# Fitting an antibody to the helices of Cmr5

A helical surface that mixes oily side chains with arginine and glutamine poses a chemical problem: a binder must cover the hydrophobic groups while leaving the polar ones access to water or a partner. The target here is the CRISPR-associated protein Cmr5 from Anaeromyxobacter, and the binder is an antibody Fv. All structures and outcomes are computed, not measured.

Target: MTAPAPDAYDPAHTMAPVPRSRPQRRRSRIVDIARAREARRLRDFQARCRTVAEVNRGALGRLFQTGLIFTRQGARLGRDLLLAHQHLLRVSELLSRIGELPDPGGDGDAAALYEEAQALLARTTELAARCSVVLARGS

Starting design: VH: EVQLVQSGAEVKKPGSSVKVSCKASGYTFTSYIMHWVRQAPGQGLEWIGEIMTLFGFTNYNQKFKDRATLTVDKSTSTAYMELSSLRSEDTAVYYCARSHLAPDFSRTFGIWGQGTLVTVSS VL: DIQMTQSPSSVSASVGDRVTITCKASQGISNRLAWYQQKPGKSPKLLIYAGSNLASGVPSRFSDSGSGTDFTLTISSLQPEDFATYFCQQQYSLPVTFGGGTKVEIK

Predicted complex (target, then binder):
Amino acid sequence: MTAPAPDAYDPAHTMAPVPRSRPQRRRSRIVDIARAREARRLRDFQARCRTVAEVNRGALGRLFQTGLIFTRQGARLGRDLLLAHQHLLRVSELLSRIGELPDPGGDGDAAALYEEAQALLARTTELAARCSVVLARGS
Amino acid sequence: EVQLVQSGAEVKKPGSSVKVSCKASGYTFTSYIMHWVRQAPGQGLEWIGEIMTLFGFTNYNQKFKDRATLTVDKSTSTAYMELSSLRSEDTAVYYCARSHLAPDFSRTFGIWGQGTLVTVSS
Amino acid sequence: DIQMTQSPSSVSASVGDRVTITCKASQGISNRLAWYQQKPGKSPKLLIYAGSNLASGVPSRFSDSGSGTDFTLTISSLQPEDFATYFCQQQYSLPVTFGGGTKVEIK
Repeated sequence: MTAPAPDAYDPAHTMAPVPRSRPQRRRSRIVDIARAREARRLRDFQARCRTVAEVNRGALGRLFQTGLIFTRQGARLGRDLLLAHQHLLRVSELLSRIGELPDPGGDGDAAALYEEAQALLARTTELAARCSVVLARGS
Repeated sequence: EVQLVQSGAEVKKPGSSVKVSCKASGYTFTSYIMHWVRQAPGQGLEWIGEIMTLFGFTNYNQKFKDRATLTVDKSTSTAYMELSSLRSEDTAVYYCARSHLAPDFSRTFGIWGQGTLVTVSS
Repeated sequence: DIQMTQSPSSVSASVGDRVTITCKASQGISNRLAWYQQKPGKSPKLLIYAGSNLASGVPSRFSDSGSGTDFTLTISSLQPEDFATYFCQQQYSLPVTFGGGTKVEIK
């Protein structure tokens, strides 16, 4: 059984397309309240992404510098965490671009990006926790 | 096509520094580890160090730790190796090489740059 | 550091010969060894990696055996394109280390 070539797969090439935003025409008091609420939600979400990203960076750094990333288990976790982290940052950047345009109605494409980002946050958090277990056994 | 293309040959005086570039194409630069390896004329291969391109974490061969600096520019998908306080024994071909994080491929150098000759002479 | 001792340093052989190159690690490295081929003026080319896995596009006449500290690269029937220098490399720990090389040249 032949293992695939080291360069055969790169899942980081696939990202969701950026949704199209509708142009702003007019504002009302209700629209202004909705925009403020959505802006706060985006800021809170991005703060959560930054916190998780720093945990991921720390875990990857420790795996790399201890050499545990070069064991079979550590390599799998490191690769999975690295790819999930890159996807999370890319989705967060796309959400920031959409948030710059006022769109008081829910956008199905923006909602899909939030769902993808939530799944990536959960996955990278799980992977970082597993890295902590590997680091504890190897240190 | 996956490629690593290095900067051209350099002639340096003892005591100076050299910075060799390695431009990657055909793959996601930040998903791999870049290594630097040198080969003196007619000699074997010597590992200098590695860099995790996403975050810039490095591990160095202790022989080079005080003189070698590995960096990346993610916006151009380019890795750099700088070697300072050059001596005549630093005359060598310097290679960049990529490794994968997948199981069974860790520290496997499947893709190499073409090499950069650095000559240190007075 | 894990030292990799390669022997012989050179071998003269004819097309069709069986060539055997050995590599000894200063401590156990499990099956974490790679082999490279290098021709003059060219960068190394991966032949074999961890657990005797043949790299893509490498002919089946190349094989690897061994584990622990003693490893052997075998070319079962030498071809004209196989005249080159061969290096082993341990994949077990940092720093990454290479054998001194074995030059296979025409008799």

H: and L: mark the binder's heavy and light chains, and target residues have no prefix. Numbering is sequential along each chain. Each variant is built from and compared with the reference, the best design so far.

## Variant 1

Q: Do H:threonine 28 to glutamate and H:leucine 54 to isoleucine reduce binding?

A: No, predicted binding increases, and this becomes the reference. H:Thr28 hydrogen-bonds to Asp10 and His13, whereas H:Glu28 only grazes Gln86. H:Ile54 keeps leucine's contacts with Leu82 and Gln86. These contacts do not explain the gain.

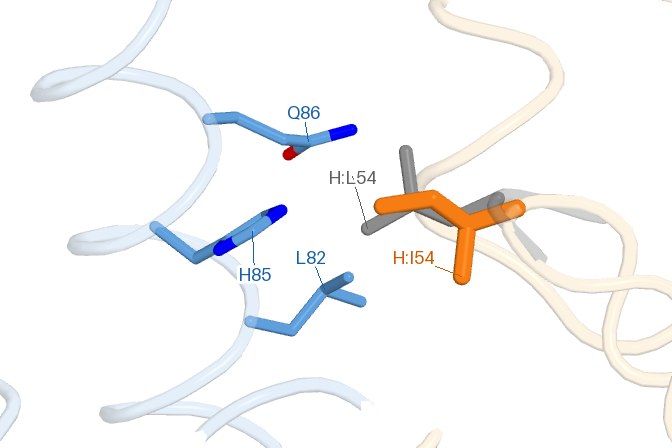
H:leucine 54 to isoleucine, with the old side chain gray, the new one orange, and target Leu82, His85 and Gln86 blue. These views use one predicted model apiece and draw its polar contacts as dashes; only those that persist from model to model count as bonds in the text.

## Variant 2

Q: Are H:glutamate 28 to tyrosine and H:asparagine 59 to glutamine likely to strengthen binding?

A: No, they are predicted to weaken it greatly, and no reliable pose emerges. H:Asn59 rests against Phe64 and hydrogen-bonds to its backbone. The longer glutamine may overshoot that bond, though the bulky tyrosine could also contribute.

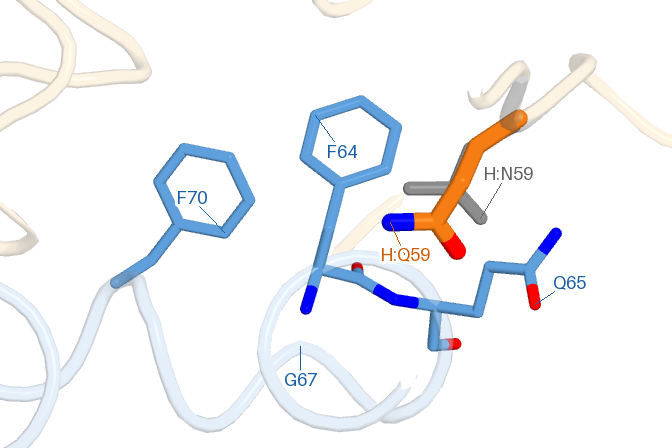
H:asparagine 59 to glutamine, overlaid on the reference pose near Phe64 and Gln65.

## Variant 3

Q: Do H:glutamate 28 to threonine, H:threonine 108 to aspartate and L:arginine 32 to lysine make the binder stickier?

A: No, it is modelled as far less sticky and cannot be placed confidently. In the reference, H:Glu28 merely brushes Gln86 and the other two lack steady target contacts, so the loss has no evident explanation.

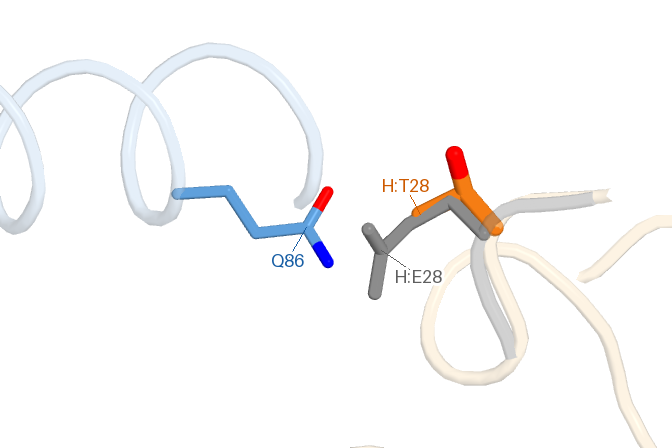
H:glutamate 28 to threonine, overlaid on the reference pose near Gln86.

## Variant 4

Q: Suppose we introduce H:phenylalanine 55 to tyrosine and H:phenylalanine 57 to methionine. What happens to binding?

A: Predicted binding falls sharply, leaving the pose uncertain. H:Phe55 lies against Arg57, Leu60 and His85, while H:Phe57 covers Arg57, Gly61, Phe64 and Gln65. Tyrosine's hydroxyl may be costly to bury, and flexible methionine may replace a flat ring poorly.

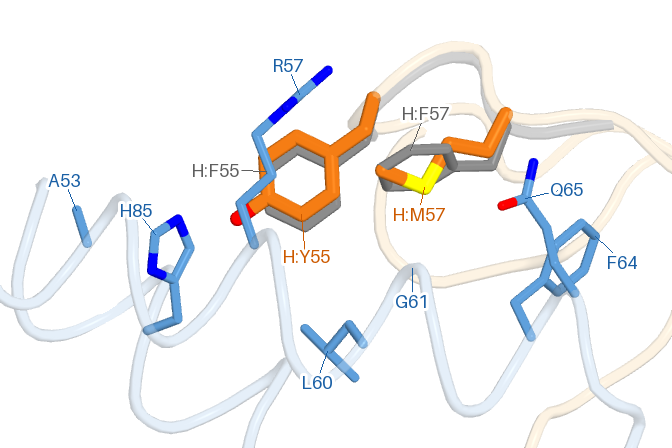
H:phenylalanine 55 to tyrosine and H:phenylalanine 57 to methionine, overlaid near Arg57, Leu60 and Phe64.

## Variant 5

Q: Does the variant with H:phenylalanine 55 to arginine and H:serine 106 to isoleucine bind more tightly than the reference?

A: No, far less tightly in the prediction, with no dependable pose. The new arginine would bring positive charge beside Arg57 and oily Leu60. Isoleucine could also crowd Phe70, which the small H:Ser106 touches.

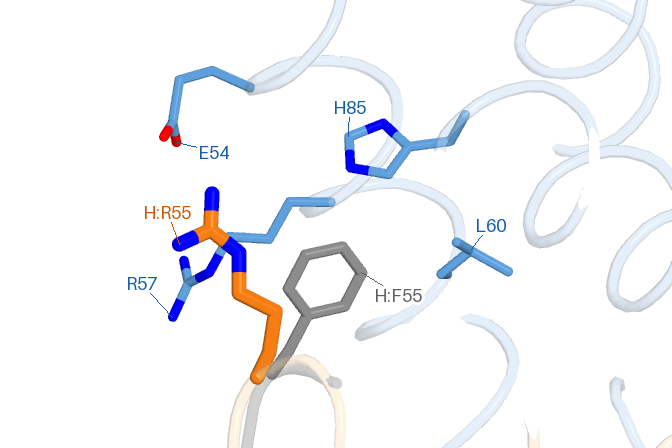
H:phenylalanine 55 to arginine, overlaid near Arg57, Leu60 and His85.

## Variant 6

Q: Is combining H:serine 31 to aspartate, H:methionine 52 to leucine and H:isoleucine 54 to leucine an improvement?

A: No, it is a large predicted step backward, and its placement is unclear. In the reference, H:Ser31 hydrogen-bonds to Gln86, H:Met52 meets Leu60 and Phe64, and H:Ile54 meets Leu82 and Gln86. Added charge or altered branching could disturb this fit.

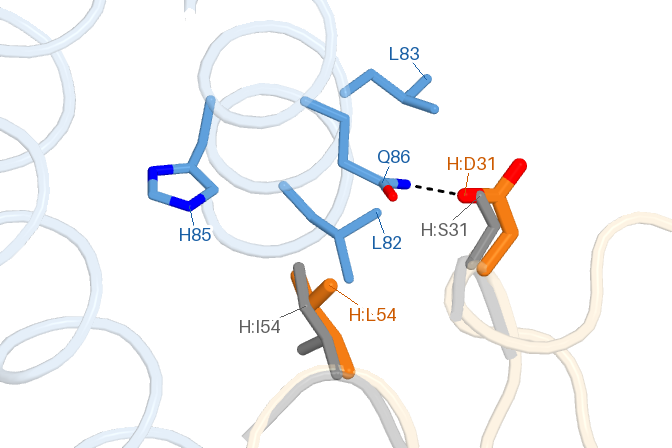
H:isoleucine 54 to leucine and H:serine 31 to aspartate near Leu82, His85 and Gln86.

## Variant 7

Q: Do H:isoleucine 54 to leucine, H:threonine 108 to aspartate and L:arginine 32 to lysine reduce binding?

A: No, predicted binding rises greatly, and all three edits enter the reference. H:Leu54 contacts His85 instead of Leu82 and Gln86, L:Lys32 grazes Phe70, and H:Asp108, like threonine, has no steady target partner.

The pose shifts. The backbones of H:Thr58 and H:Pro103 gain hydrogen bonds to Gln65 and Arg79 respectively, and H:Ile33 meets Phe70. H:Thr30 and H:Ser31 lose their bonds to Gln86, and H:Asn59 loses its packing against Phe64. This reseating may explain the gain. Each edit also appears in a poorly performing combination (variant 3 or 6), so context seems to matter.

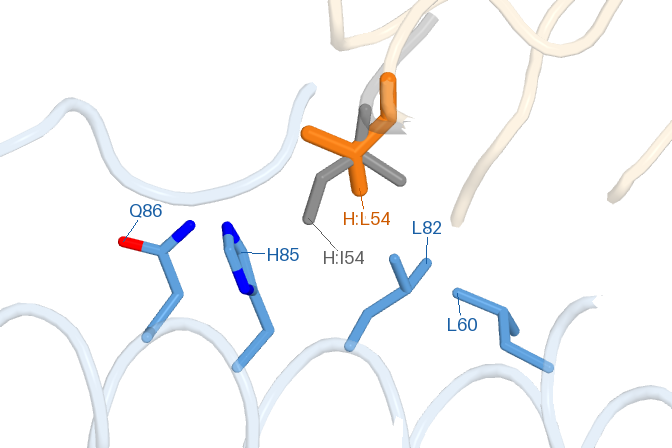
H:isoleucine 54 to leucine near Leu60, Leu82, His85 and Gln86.

## Variant 8

Q: Are H:isoleucine 33 to tyrosine, H:phenylalanine 57 to serine and H:asparagine 59 to leucine likely to strengthen binding?

A: No, much weaker binding is expected, and no clear pose emerges. All three original residues engage Phe64. Tyrosine may crowd it, serine removes a neighbouring ring, and leucine's side chain cannot hydrogen-bond to its backbone.

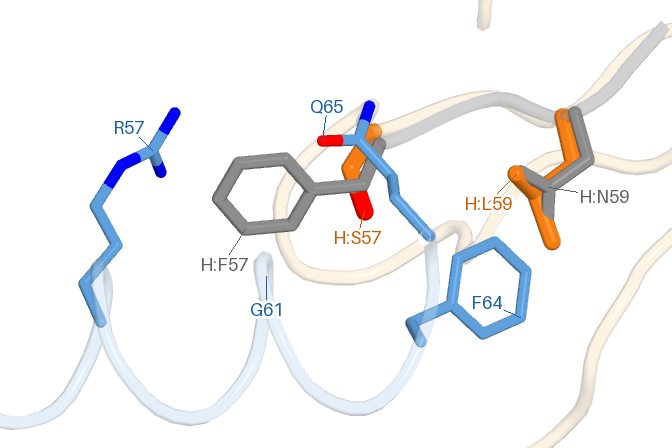
H:phenylalanine 57 to serine and H:asparagine 59 to leucine, overlaid near Gly61, Phe64 and Gln65.

## Variant 9

Q: Do H:phenylalanine 57 to isoleucine and H:phenylalanine 105 to lysine make the binder stickier?

A: No, it is predicted to be far less sticky. In the reference, H:Phe105 nestles among Ile69, Phe70, Ala75, Gly78, Arg79 and Leu82. Lysine holds none of these contacts, plausibly because this largely oily patch disfavors charge. H:Ile57 keeps Gly61, Phe64 and Gln65 but loses Arg57, and the pose shifts.

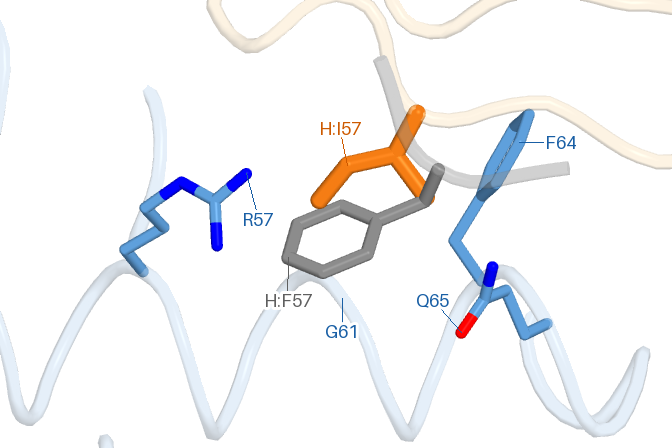
H:phenylalanine 57 to isoleucine near Arg57, Gly61, Phe64 and Gln65.

## Variant 10

Q: What happens to binding with H:phenylalanine 55 to glutamine, H:threonine 58 to valine and H:proline 103 to leucine?

A: Computed binding drops steeply, with no trustworthy pose. Glutamine removes the aromatic surface facing Arg57, Leu60 and His85. H:Thr58 and H:Pro103 bond to the target through their backbones, so replacing them may matter through loop shape.

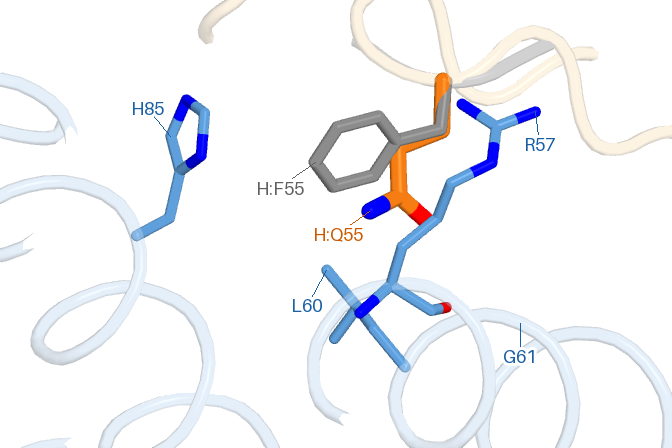
H:phenylalanine 55 to glutamine, overlaid near Arg57, Leu60 and His85.

## Variant 11

Q: Does the variant with H:leucine 54 to isoleucine, H:histidine 100 to glycine and H:aspartate 104 to tyrosine bind more tightly?

A: No, it is modelled to bind less tightly. H:Ile54 trades His85 for Leu82. The other two positions lack steady target contacts before and after, yet nearby H:Pro103 loses its bond to Arg79, perhaps because the loop loosens.

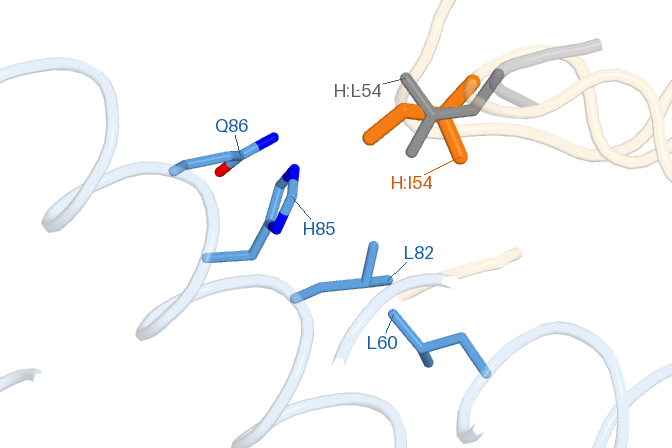
H:leucine 54 to isoleucine near Leu82 and His85.

## Variant 12

Q: Is combining H:serine 31 to leucine, H:leucine 101 to tyrosine and H:phenylalanine 105 to arginine an improvement?

A: No, predicted binding is far worse. H:Leu31 gains Leu83 and H:Tyr101 adds Ile69 to its Leu82 contact, but H:Arg105 abandons the ring's patch. The shifted pose also loses the bonds to Gln65 and Arg79. The added packing apparently cannot compensate.

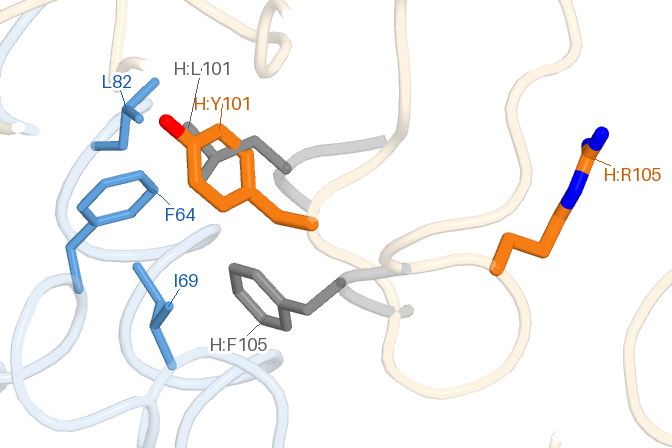
H:phenylalanine 105 to arginine and H:leucine 101 to tyrosine near Phe64, Ile69 and Leu82, with the reference overlaid on the variant's pose.

## Variant 13

Q: Do H:serine 31 to alanine, H:phenylalanine 55 to serine and H:proline 103 to methionine reduce binding?

A: Yes, predicted binding falls greatly, and the binder docks differently. H:Met103 leaves Arg79 for a surface including Arg57, Leu60 and His85, the former partners of H:Phe55. The H:Ser55 backbone bonds to Gln86, and H:Ala31 brushes Leu82. Losing an aromatic anchor and a rigid proline may permit this rearrangement.

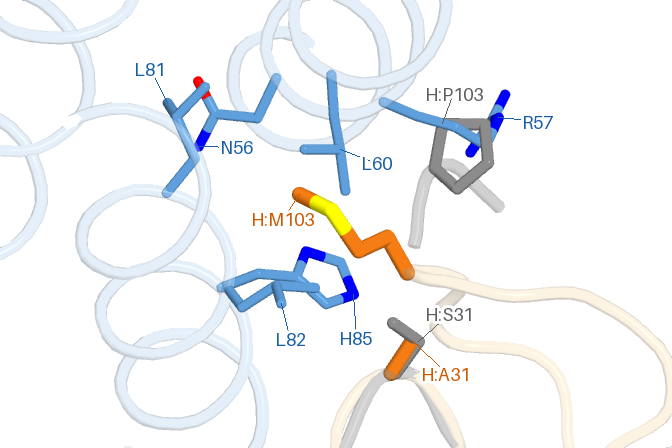
H:proline 103 to methionine and H:serine 31 to alanine near Arg57, Leu82 and His85, with the reference overlaid on the variant's pose.

## Variant 14

Q: Are H:phenylalanine 55 to serine, H:phenylalanine 105 to tyrosine and H:arginine 107 to asparagine likely to strengthen binding?

A: No, a large loss is predicted, and the pose is unresolved. Serine removes the ring beside Leu60, tyrosine adds a hydroxyl at a mostly nonpolar patch, and asparagine may fall short of Phe70, which H:Arg107 reaches. Any of these could contribute.

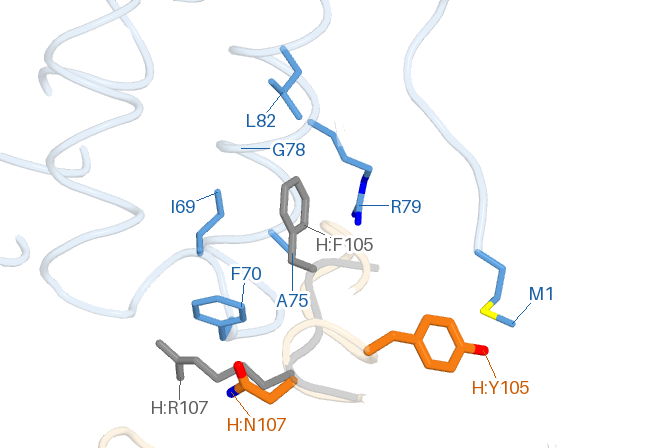
H:phenylalanine 105 to tyrosine and H:arginine 107 to asparagine, overlaid near Ile69, Phe70 and Leu82.

## Variant 15

Q: Do H:phenylalanine 55 to tryptophan and H:aspartate 104 to glycine make the binder stickier?

A: No, it is computed to be less sticky. H:Trp55 still meets Arg57, Leu60 and His85 but loses the backbone bond to Arg57. H:Leu54 loses His85, H:Leu101 loses Leu82, and H:Pro103 loses its Arg79 bond. The larger ring may displace its neighbours, or glycine, though without steady target contact, may slacken its loop.

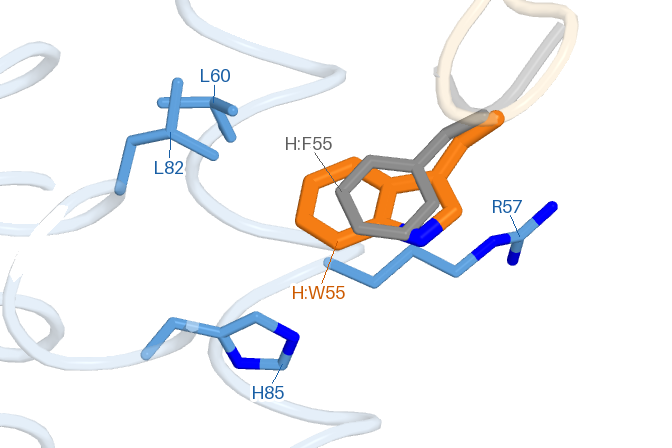
H:phenylalanine 55 to tryptophan near Arg57, Leu60, Leu82 and His85.

## Variant 16

Q: Suppose we introduce H:glutamate 50 to arginine and H:phenylalanine 105 to leucine. What happens to binding?

A: Expected binding decreases sharply, with no convincing pose. Arginine reverses the charge and adds bulk where H:Glu50 touches Phe64. Leucine stays hydrophobic but may underfill the space between Ile69 and Leu82. The two effects cannot be separated.

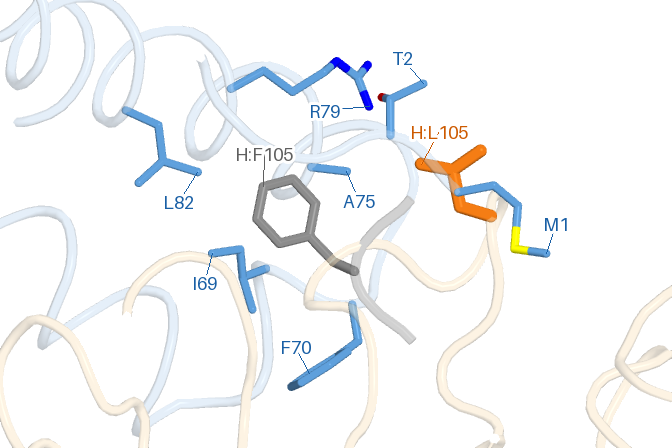
H:phenylalanine 105 to leucine, overlaid near Ile69, Phe70 and Leu82.

## What this target asks of a binder

Variant 7 is the best overall, with far better predicted binding than the start and a moderately confident interface. Its net edits are H:threonine 28 to glutamate, H:threonine 108 to aspartate and L:arginine 32 to lysine.

Final design: VH: EVQLVQSGAEVKKPGSSVKVSCKASGYEFTSYIMHWVRQAPGQGLEWIGEIMTLFGFTNYNQKFKDRATLTVDKSTSTAYMELSSLRSEDTAVYYCARSHLAPDFSRDFGIWGQGTLVTVSS VL: DIQMTQSPSSVSASVGDRVTITCKASQGISNKLAWYQQKPGKSPKLLIYAGSNLASGVPSRFSDSGSGTDFTLTISSLQPEDFATYFCQQQYSLPVTFGGGTKVEIK

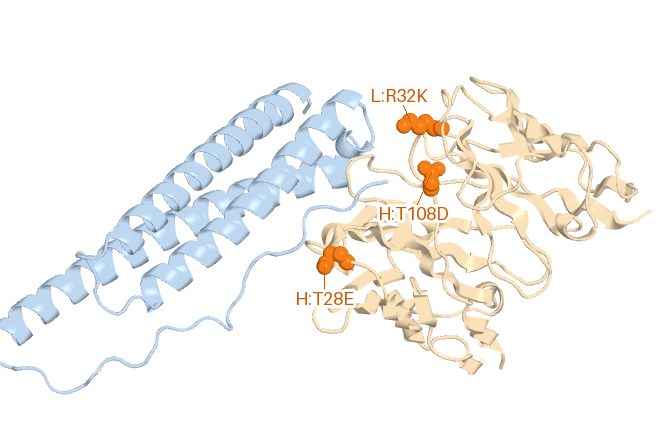
The final complex, with the target pale blue, the binder pale orange and side chains that differ from the start as orange spheres.

The predictions favor a hydrophobic heavy-chain surface built around three rings: H:Phe55 against Arg57, Leu60 and His85, H:Phe57 over Gly61 and Phe64, and H:Phe105 between Ile69, Phe70 and Leu82. H:Ile33, H:Met52, H:Leu54 and H:Leu101 add nonpolar packing, while H:Glu50 and H:Arg107 touch Phe64 and Phe70 respectively. The favored pose also uses a short amide at H:Asn59 and backbone hydrogen bonds from H:Phe55, H:Thr58 and H:Pro103.

The predictions disfavor variants that shrink, enlarge or add polarity to those rings, or that put glycine into or take proline out of the third heavy-chain loop. Because every variant combines edits, these preferences are inferences, and each edit is best judged alongside the others it accompanies.